User: The target is a CARD domain-containing protein from Cyprinus carpio.

Target sequence: MASTQQSAQEFLGNGHNLLTGSHLNCDPVIEALNQCKFFKTEDLNSIESADITQDKIKIILDLVISKGEEACYKFLKILDKKR

Starting antibody Fv, numbered sequentially along each chain: VH: QVQLQQSGPGLVKPSGTLSLTCAVSGASISRFARYSWVRQSPGRGLEWIGGIPQLNRIVYSPSLKSRVTMSVDQPKNQFSLHLTSVTAADTAVYYCARKKDGVSYWGQGTLVTVSS VL: DIQLTQSPSSLSVSVGDRVTITCRASQAIRNTLAWYQQKPGKAPKLLLYAASHLASGVPSRFSGSGSGTDFTLTISSLQPEDFATYYCQHSSGRIFFGGGTKVEIK

A model of the two together, with the target as the first chain:
């Protein structure tokens, strides 16, 4: 029997549209943003340039995914603790 | 439902400090909204002074950064503006504002006159 | 920093006219552009955000379009209450306002 392990990066990528287009409590995402130290000033500026809360969430998730597996894992770990 | 109520003196002497406070009711400052101070000189356009794009981050206009500070008093749900070394050029109507998505709330405006 | 250039700086128009105001950004900003209306002695009022989304309670005669660097506010049929000054705004960490467009009675 073969098993498939989904990476943190794959999990966020596969759920991205559902997370941004569904009834989402944004508090855990904002708290994770505040606690993560891998966001640079330019990342924060991109997030803050969005006019719509759902667009902010999408930008945050895209940035985390783009930063690689370790960042995705840390982000999910913080996000899970805030739930 | 959300209201922004400004307070602070409308007359400031040259070289003094302009100090204004914005009290927010109906929503907590610590959430998803952008909070700003904006001013408008008589007959001129809108000028952004500084703001809080999200909690724990305050950003200032580069042209005013050397003279401006802002602060948040979370227990009182207020944010404040201090502008030092004022001159006649700082005479303006000052507004505080909150924006979230398609909803924007503004304070009533405070005319601050810098005069001897 | 980003500069927003509005044109024209003023318009003389009549009730019923179609009004078009443009806002050009000095560099690409996707759709992060808002429009405000301001009447004398009043705080600005949000009309549009994210380039084309109507703010709460804004009449459908107002519309917005554009992305990147060129943005347009359109009033399809000007009403008497629409005589005002209009500002475009972009936000990132900082906020940038256009210089304004005064729409006045002909």
């Amino acid at each position: 029997m073969a098993s498939t392990q989904q990476s943190a990066q794959e999990f966020l990528g596969n759920g991205h549209n559902l997370l941004t287009g569904s009834h989402l409590n944004c508090d855990p995402v904002i708290e994770a943003l505040n606690q993560c130290k891998f966001f640079k000033t330019e990342d924060l500026n991109s997030i803050e340039s969005a006019d719509i809360t759902q667009d902010k969430i999408k930008i945050i998730l895209d940035l985390v995914i783009s930063k690689g597996e370790e960042a995705c894992y840390k982000f999910l770990k913080i996000l899970d603790k805030k739930r | 439902q959300v209201q922004l109520q400004q307070s602070g003196p409308g007359l400031v002497k040259p070289s003094g400090t302009l100090s204004l406070t914005c009290a927010v009711s109906g929503a907590s400052i610590s959430r998803f909204a952008r909070y700003s101070w904006v001013r408008q000189s008589p007959g001129r356009g809108l000028e952004w002074i500084g703001g809080i794009p999200q909690l724990n981050r305050i950003v200032y206009s580069p042209s005013l950064k050397s003279r401006v500070t802002m602060s948040v008093d979370q227990p009182k749900n207020q944010f404040s503006l201090h502008l030092t070394s004022v001159t006649a050029a700082d005479t303006a109507v000052y507004y505080c504002a909150r924006k979230k998505d398609g909803v924007s709330y503004w304070g009533q405006g405070t005319l601050v006159t810098v005069s001897s | 920093d980003i500069q927003l250039t509005q044109s024209p700086s003023s318009l003389s128009v009549s009730v019923g006219d179609r009004v078009t105001i443009t806002c050009r950004a000095s560099q690409a900003i996707r759709n992060t552009l808002a429009w405000y209306q301001q009447k004398p002695g009043k705080a600005p009022k949000l009309l549009l955000y994210a380039a084309s989304h109507l703010a709460s309670g804004v009449p459908s005669r107002f519309s917005g379009s554009g992305s990147g660097t060129d943005f347009t506010l359109t009033i399809s049929s000007l009403q008497p209450e629409d005589f005002a000054t209009y500002y475009c705004q972009h936000s990132s960490g900082r906020i940038f306002f256009g210089g304004g467009t005064k729409v006045e009675i002909k």

All structures and outcomes here come from predictions, not from measurements of binding.

With the starting Fv as the reference, what does VH K100T + VL G93Y do?

Advisor: VH Lys100, in CDR-H3, has no consistent target contact, and VL Gly93, in CDR-L3, grazes target Asn45 and Glu48. The pair is predicted to leave stability essentially unchanged. Thr100 stays free, while Tyr93 lies against both target residues. VH Arg57 loses its salt bridge to Glu48, so gains and losses may cancel.

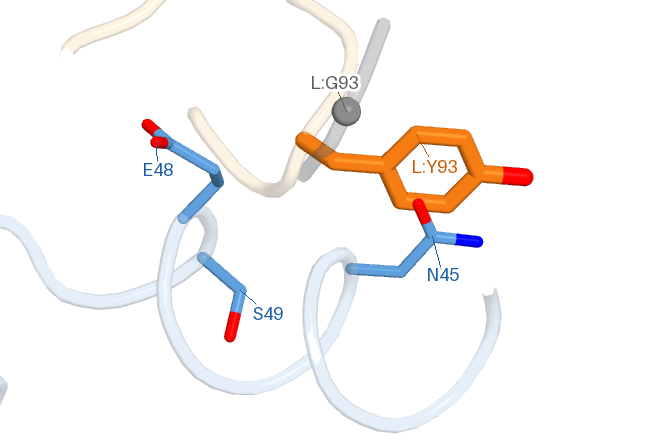
VL G93Y near target Asn45, Glu48 and Ser49, with the old side chain gray, the new one orange and target residues blue. Each close-up shows one of several predicted models, with close polar atoms joined by dashes; a bond that most other predictions lack is treated as absent in the text.

User: What about VH N56D + VL G93R?

Advisor: VH Asn56, in CDR-H2, only brushes target Asn34, and VL Gly93 skims Asn45 and Glu48. Predicted stability hardly moves. Asp56 remains peripheral, near Asn34 and Leu44. Arg93 rests against Glu48 without forming a salt bridge, which may be why its charge brings no evident benefit.

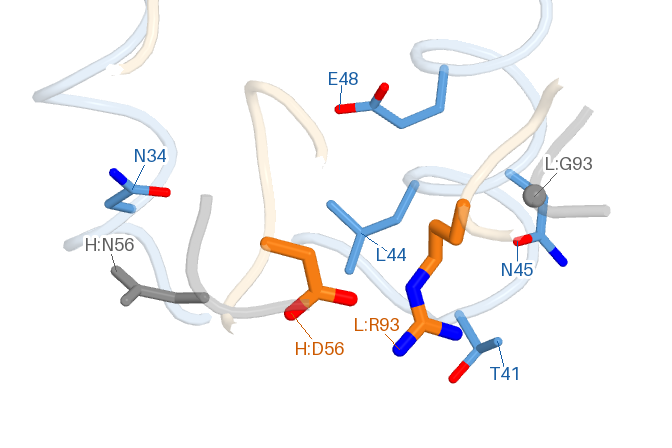
VL G93R and VH N56D with target Asn34, Leu44, Asn45 and Glu48.

User: And VH R31L alone?

Advisor: VH Arg31, in CDR-H1, has no lasting hold on the target in the reference. The replacement is predicted to be neutral. Leu31 meets target Asp27 and Glu31, and VH Phe32 gains contact with Lys56, Ile57 and Ile60. Leucine cannot pair with acidic groups, which may limit the value of the added contact.

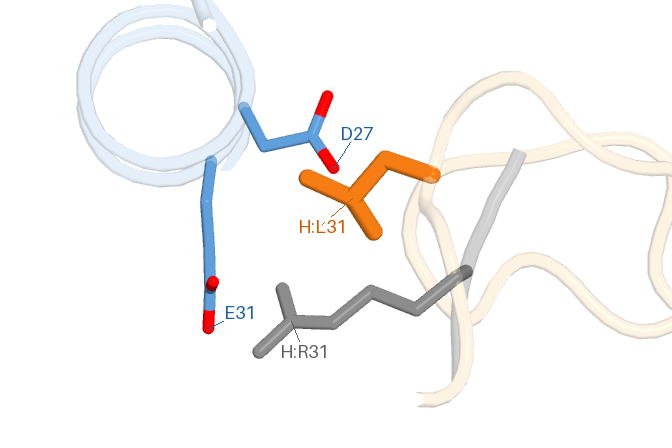
VH R31L beside target Asp27 and Glu31.

User: How does VH Q54T fare?

Advisor: VH Gln54, in CDR-H2, makes glancing contact with target Glu48. No real change in stability is predicted. Thr54 only brushes Asn34 and Glu48, so one loosely engaged polar residue seems to stand in for another.

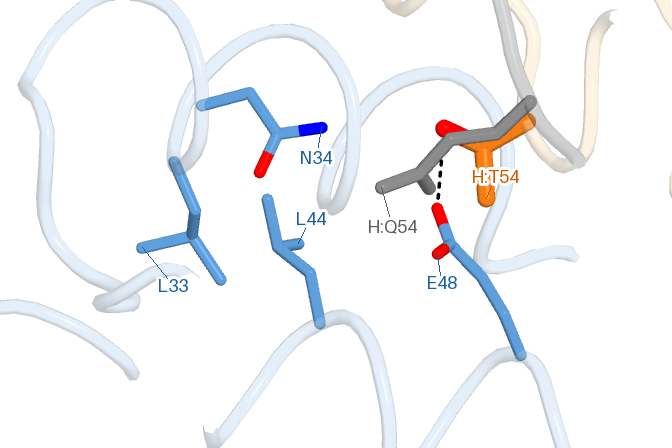
VH Q54T with target Leu33, Asn34, Leu44 and Glu48.

User: What happens with VL A50F + H53V?

Advisor: Both are in CDR-L2 and lie against target Ile52, and VL Ala50 also hydrogen-bonds through its backbone to Asp51. This design is predicted to destabilize the complex. Its placement is too uncertain for new contacts to be described. Phenylalanine may crowd the target loop, or valine may cover Ile52 less well, but the two effects cannot be separated.

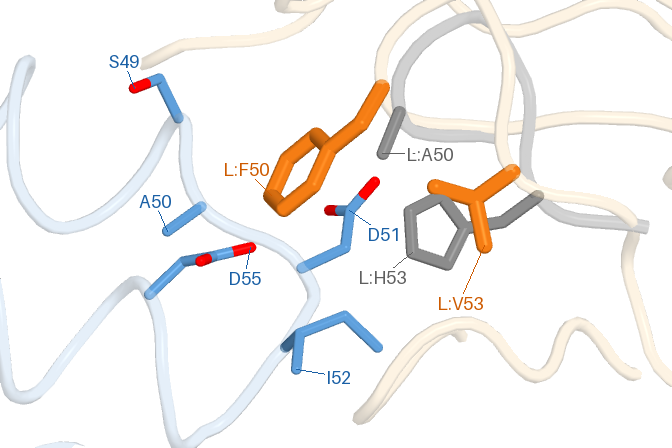
VL A50F and H53V by target Ser49, Asp51, Ile52 and Asp55.

User: How about VH R57I + VL S91N?

Advisor: VH Arg57, in CDR-H2, rests on target Leu44, hydrogen-bonds to Asn45 and forms a salt bridge with Glu48. VL Ser91, in CDR-L3, skims Glu48, Ser49 and Asp51. Together the replacements are predicted to destabilize the complex, and no dependable arrangement emerges. Isoleucine lacks arginine's reach and charge, a plausible cause, although Asn91 could contribute.

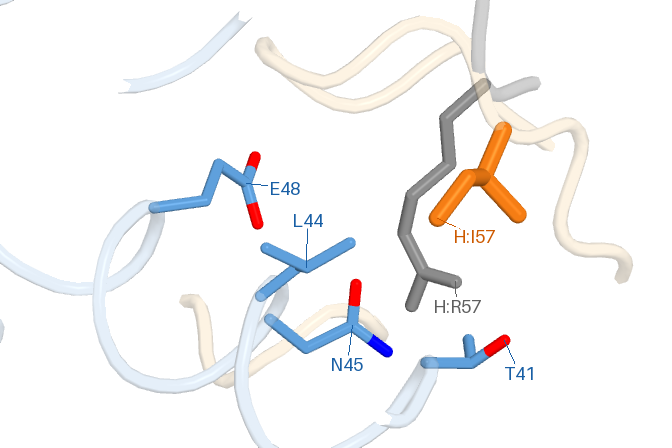
VH R57I with target Thr41, Leu44, Asn45 and Glu48.

User: What does VH F32G + Q54Y do?

Advisor: VH Phe32, in CDR-H1, leans on target Asp27, while VH Gln54 grazes Glu48. The complex is predicted to be about as stable as the reference. Gly32 makes a backbone hydrogen bond to Asp27. Tyr54 also hydrogen-bonds to Asp27 and lies against it, Ile30, Glu48 and Lys56. The new ring may compensate for the one removed.

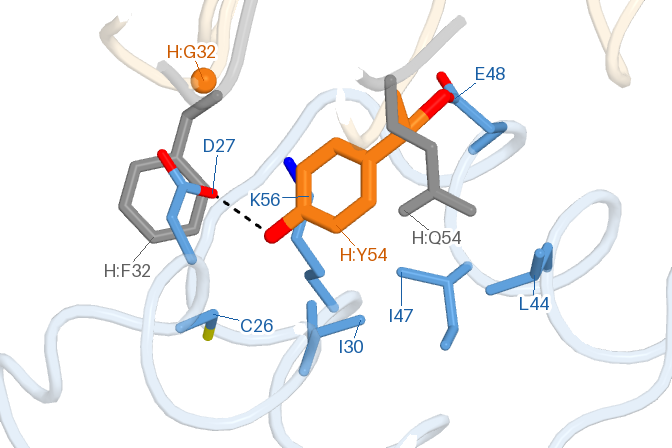
VH Q54Y and F32G among target Asp27, Ile30, Glu48 and Lys56.

User: And VL G93M by itself?

Advisor: VL Gly93 has only its light contact with target Asn45 and Glu48. Methionine makes no appreciable difference to predicted stability. It settles against Asn45, while VH Arg57 loses its polar bonds to Asn45 and Glu48. VH Arg34, in CDR-H1, takes over the salt bridge to Glu48, suggesting that either arginine can serve this acid.

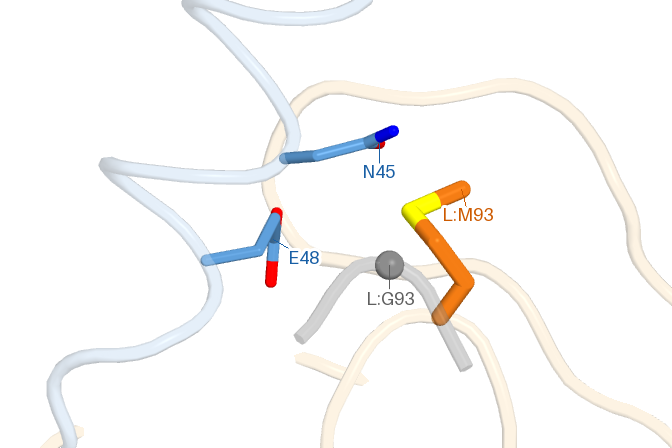
VL G93M beside target Asn45 and Glu48.

User: What about VH L55N + VL S92T?

Advisor: VH Leu55, in CDR-H2, brushes target Asn34, and VL Ser92, in CDR-L3, sits against Ser49. The prediction is that this pair destabilizes the complex. The model offers no reliable contacts to inspect. Losing leucine's nonpolar surface could matter, as could adding a branch at VL position 92.

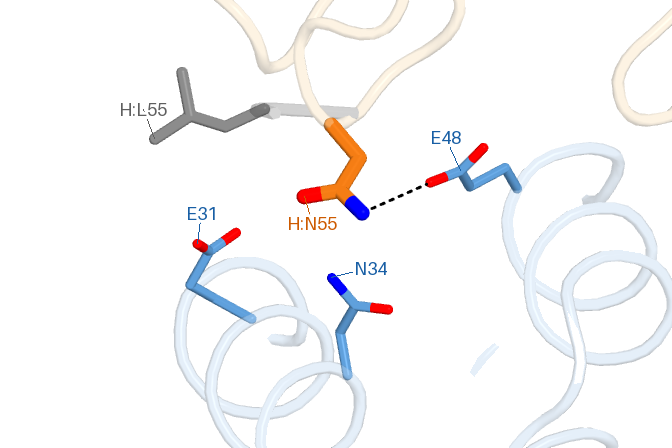
VH L55N near target Glu31, Asn34 and Glu48.

User: How does VH N56Q + VL S91T compare?

Advisor: VH Asn56 skims target Asn34, and VL Ser91 lightly meets Glu48, Ser49 and Asp51. Predicted stability stays level. The longer Gln56 reaches Leu44 and hydrogen-bonds to Asn45, while Thr91 remains marginal. VH Arg57 gives up its bonds to Asn45 and Glu48, and VH Arg34 pairs with Glu48. The same target groups appear simply to change partners.

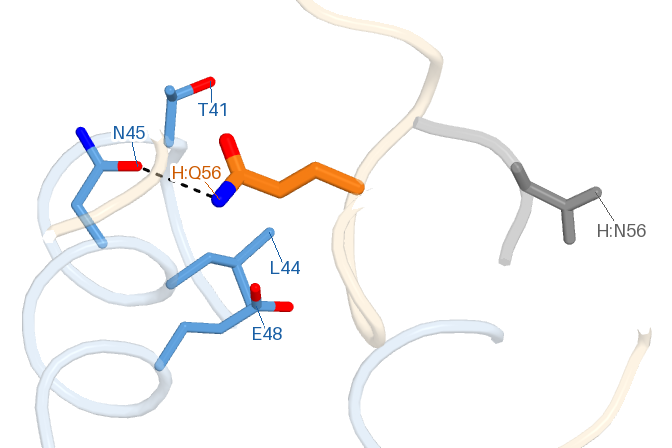
VH N56Q with target Leu44, Asn45 and Glu48, the old binder laid onto the new pose.

User: And VH N56R + VL S92G?

Advisor: VH Asn56 is at the fringe by target Asn34, and VL Ser92 contacts Ser49. These replacements are predicted to destabilize the complex, leaving its geometry unresolved. Glycine removes the serine side chain and may loosen CDR-L3. Alternatively, Arg56 may be too bulky or too positive beside VH Arg57.

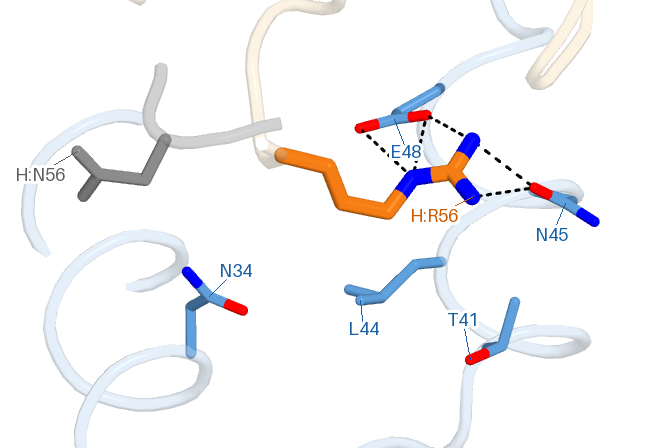
VH N56R with target Asn34, Leu44, Asn45 and Glu48.

User: What does VH Q54I + VL G93P do?

Advisor: VH Gln54 and VL Gly93 both graze target Glu48, and Gly93 also brushes Asn45. This design is predicted to stabilize the complex and becomes the reference. Ile54 lies against Glu48 and hydrogen-bonds to it through the backbone, while Pro93 rests on Asn45. VH Arg34 gains close contact and a salt bridge with Glu48, though VH Lys100 comes near the like-charged target Lys56.

Isoleucine may help enclose Glu48, and proline may stiffen CDR-L3 as the other residues tried there cannot. Neither can take the credit alone.

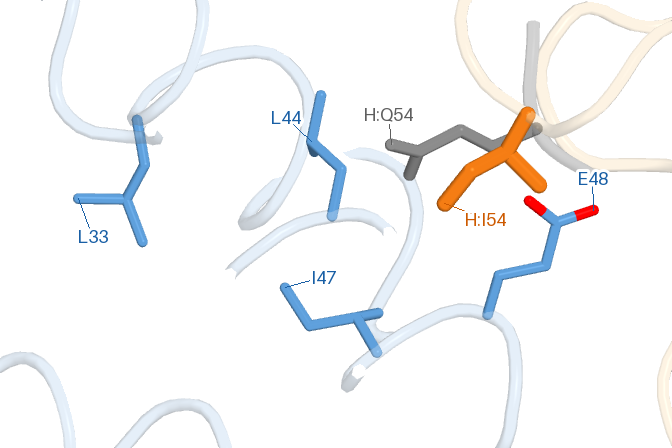
VH Q54I with target Leu33, Leu44, Ile47 and Glu48.

User: From this reference, what about VH I54V + VL S92D?

Advisor: VH Ile54 has its contact and backbone bond with target Glu48. VL Ser92 touches Ser49 and now hydrogen-bonds to the backbone of Asn45. The pair is predicted to destabilize the complex severely. Val54 keeps isoleucine's interactions, but Asp92 disengages, and VH Leu55 loses contact with Asn34.

Aspartate is the likelier cause, since it cannot donate serine's hydrogen bond and brings negative charge toward a surface bearing Glu48. A contribution from valine remains possible.

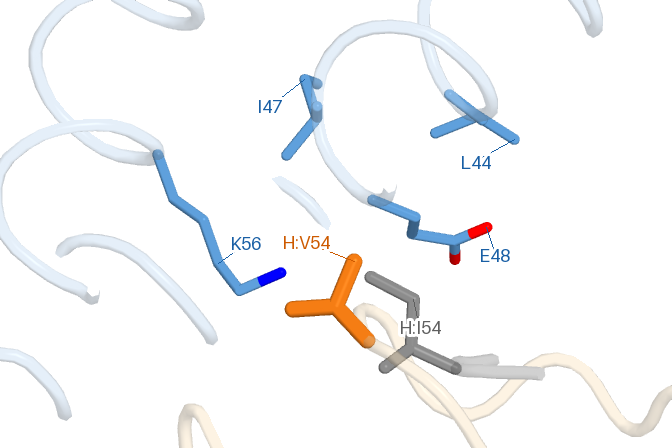
VH I54V with target Leu44, Ile47, Glu48 and Lys56.

User: And VL I95V?

Advisor: VL Ile95, in CDR-L3, makes no regular contact with the target. Shortening it is predicted to have little effect on stability. Val95 also stays clear, as might be expected of a conservative replacement away from the interface.

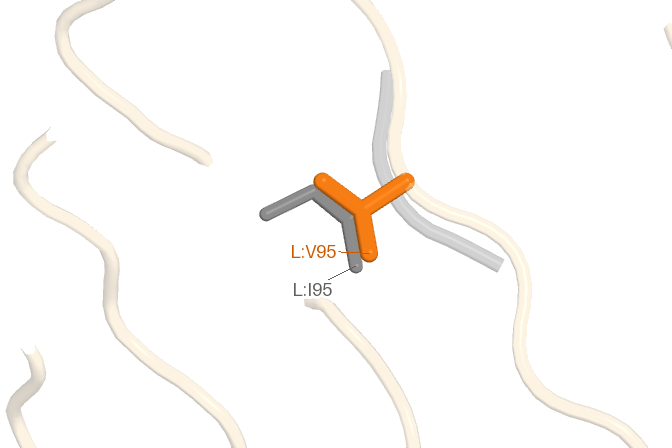
VL I95V, with no target residue close enough to be drawn.

User: How does VH R31Y + VL S92P fare?

Advisor: In the current reference, VH Arg31 forms a salt bridge with target Glu31, and VL Ser92 engages Asn45 and Ser49. The design is predicted to destabilize the complex. The binder shifts, leaving Tyr31 just brushing Ile30 and Pro92 grazing Glu48. VH Arg34 loses its close fit against Glu48 and approaches the positive Lys56. Losing the Glu31 salt bridge or serine's hydrogen bond could each explain the result.

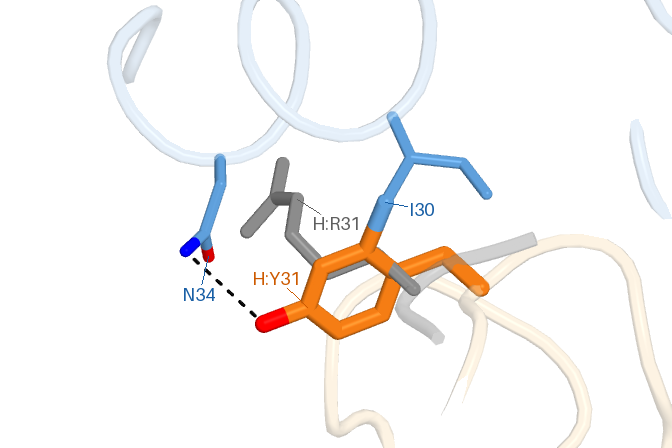
VH R31Y near target Ile30 and Asn34, the old binder laid onto the new pose.

User: What does VH P53G do?

Advisor: VH Pro53, in CDR-H2, sits against target Glu48. Glycine is predicted to stabilize the complex, so this design becomes the reference. Gly53 itself only skims Glu48, but VH Leu55 reaches Ile30, VH Asp101 hydrogen-bonds to Thr53, and the VL Ala50 backbone bonds to Asp51. These gains come as VL Ser92 lets go of Asn45 and Ser49, and VL Thr32 of Ser49. Removing the rigid ring probably lets CDR-H2 and the surrounding loops settle differently.

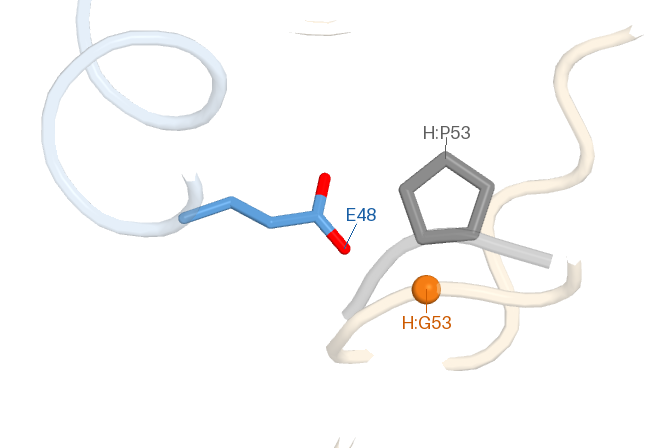
VH P53G beside target Glu48.

User: Which design is best overall, and what does this target want from a binder?

Advisor: The best carries VH P53G + Q54I and VL G93P. It is predicted to stabilize the complex greatly relative to the start, with moderate confidence in the modelled interface.

Its sequence: VH: QVQLQQSGPGLVKPSGTLSLTCAVSGASISRFARYSWVRQSPGRGLEWIGGIGILNRIVYSPSLKSRVTMSVDQPKNQFSLHLTSVTAADTAVYYCARKKDGVSYWGQGTLVTVSS VL: DIQLTQSPSSLSVSVGDRVTITCRASQAIRNTLAWYQQKPGKAPKLLLYAASHLASGVPSRFSGSGSGTDFTLTISSLQPEDFATYYCQHSSPRIFFGGGTKVEIK

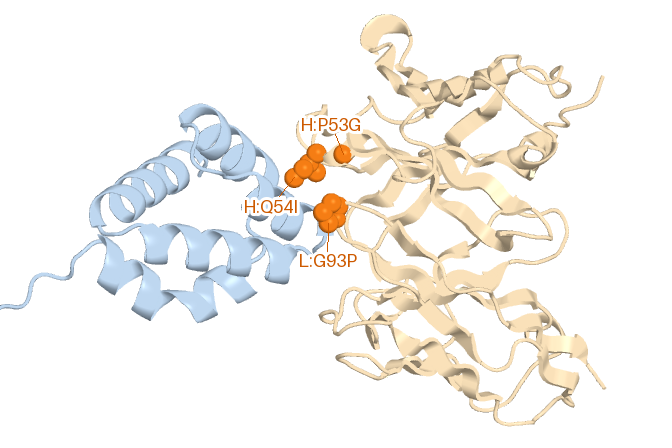
The whole final complex, with the target pale blue, the binder pale orange and the side chains that differ from the start as orange spheres.

The predictions favor positive side chains facing the target's acids. VH Arg34 and Arg57 pair with Glu48, Arg31 with Glu31, Lys99 with Asp51, and Lys100 with Asp27. Conversely, the acidic VH Asp101 pairs with target Lys56 and hydrogen-bonds to Thr53.

Nonpolar and aromatic side chains complete the fit. VH Phe32 and Leu55 cover target Ile30, with Leu55 also reaching Leu44, while VL His53 and framework Tyr49 cover Ile52. The backbones of VL Ala50 and VH Gly102 bond to Asp51. Around Glu48 and Asn45, the favored combination is a flexible glycine at VH 53, isoleucine at VH 54 and proline at VL 93.

The predictions favor keeping serine at VL 92, and especially avoiding aspartate. Every design that changes it is predicted to destabilize the complex, although each carries another replacement and the serine's contacts fade in the best design. With similar uncertainty from paired replacements, they argue against bulk at VL 50, a polar residue at VH 55 and removing the arginine at VH 57. Simply adding contact, as with leucine at VH 31 or methionine at VL 93, brings no predicted gain.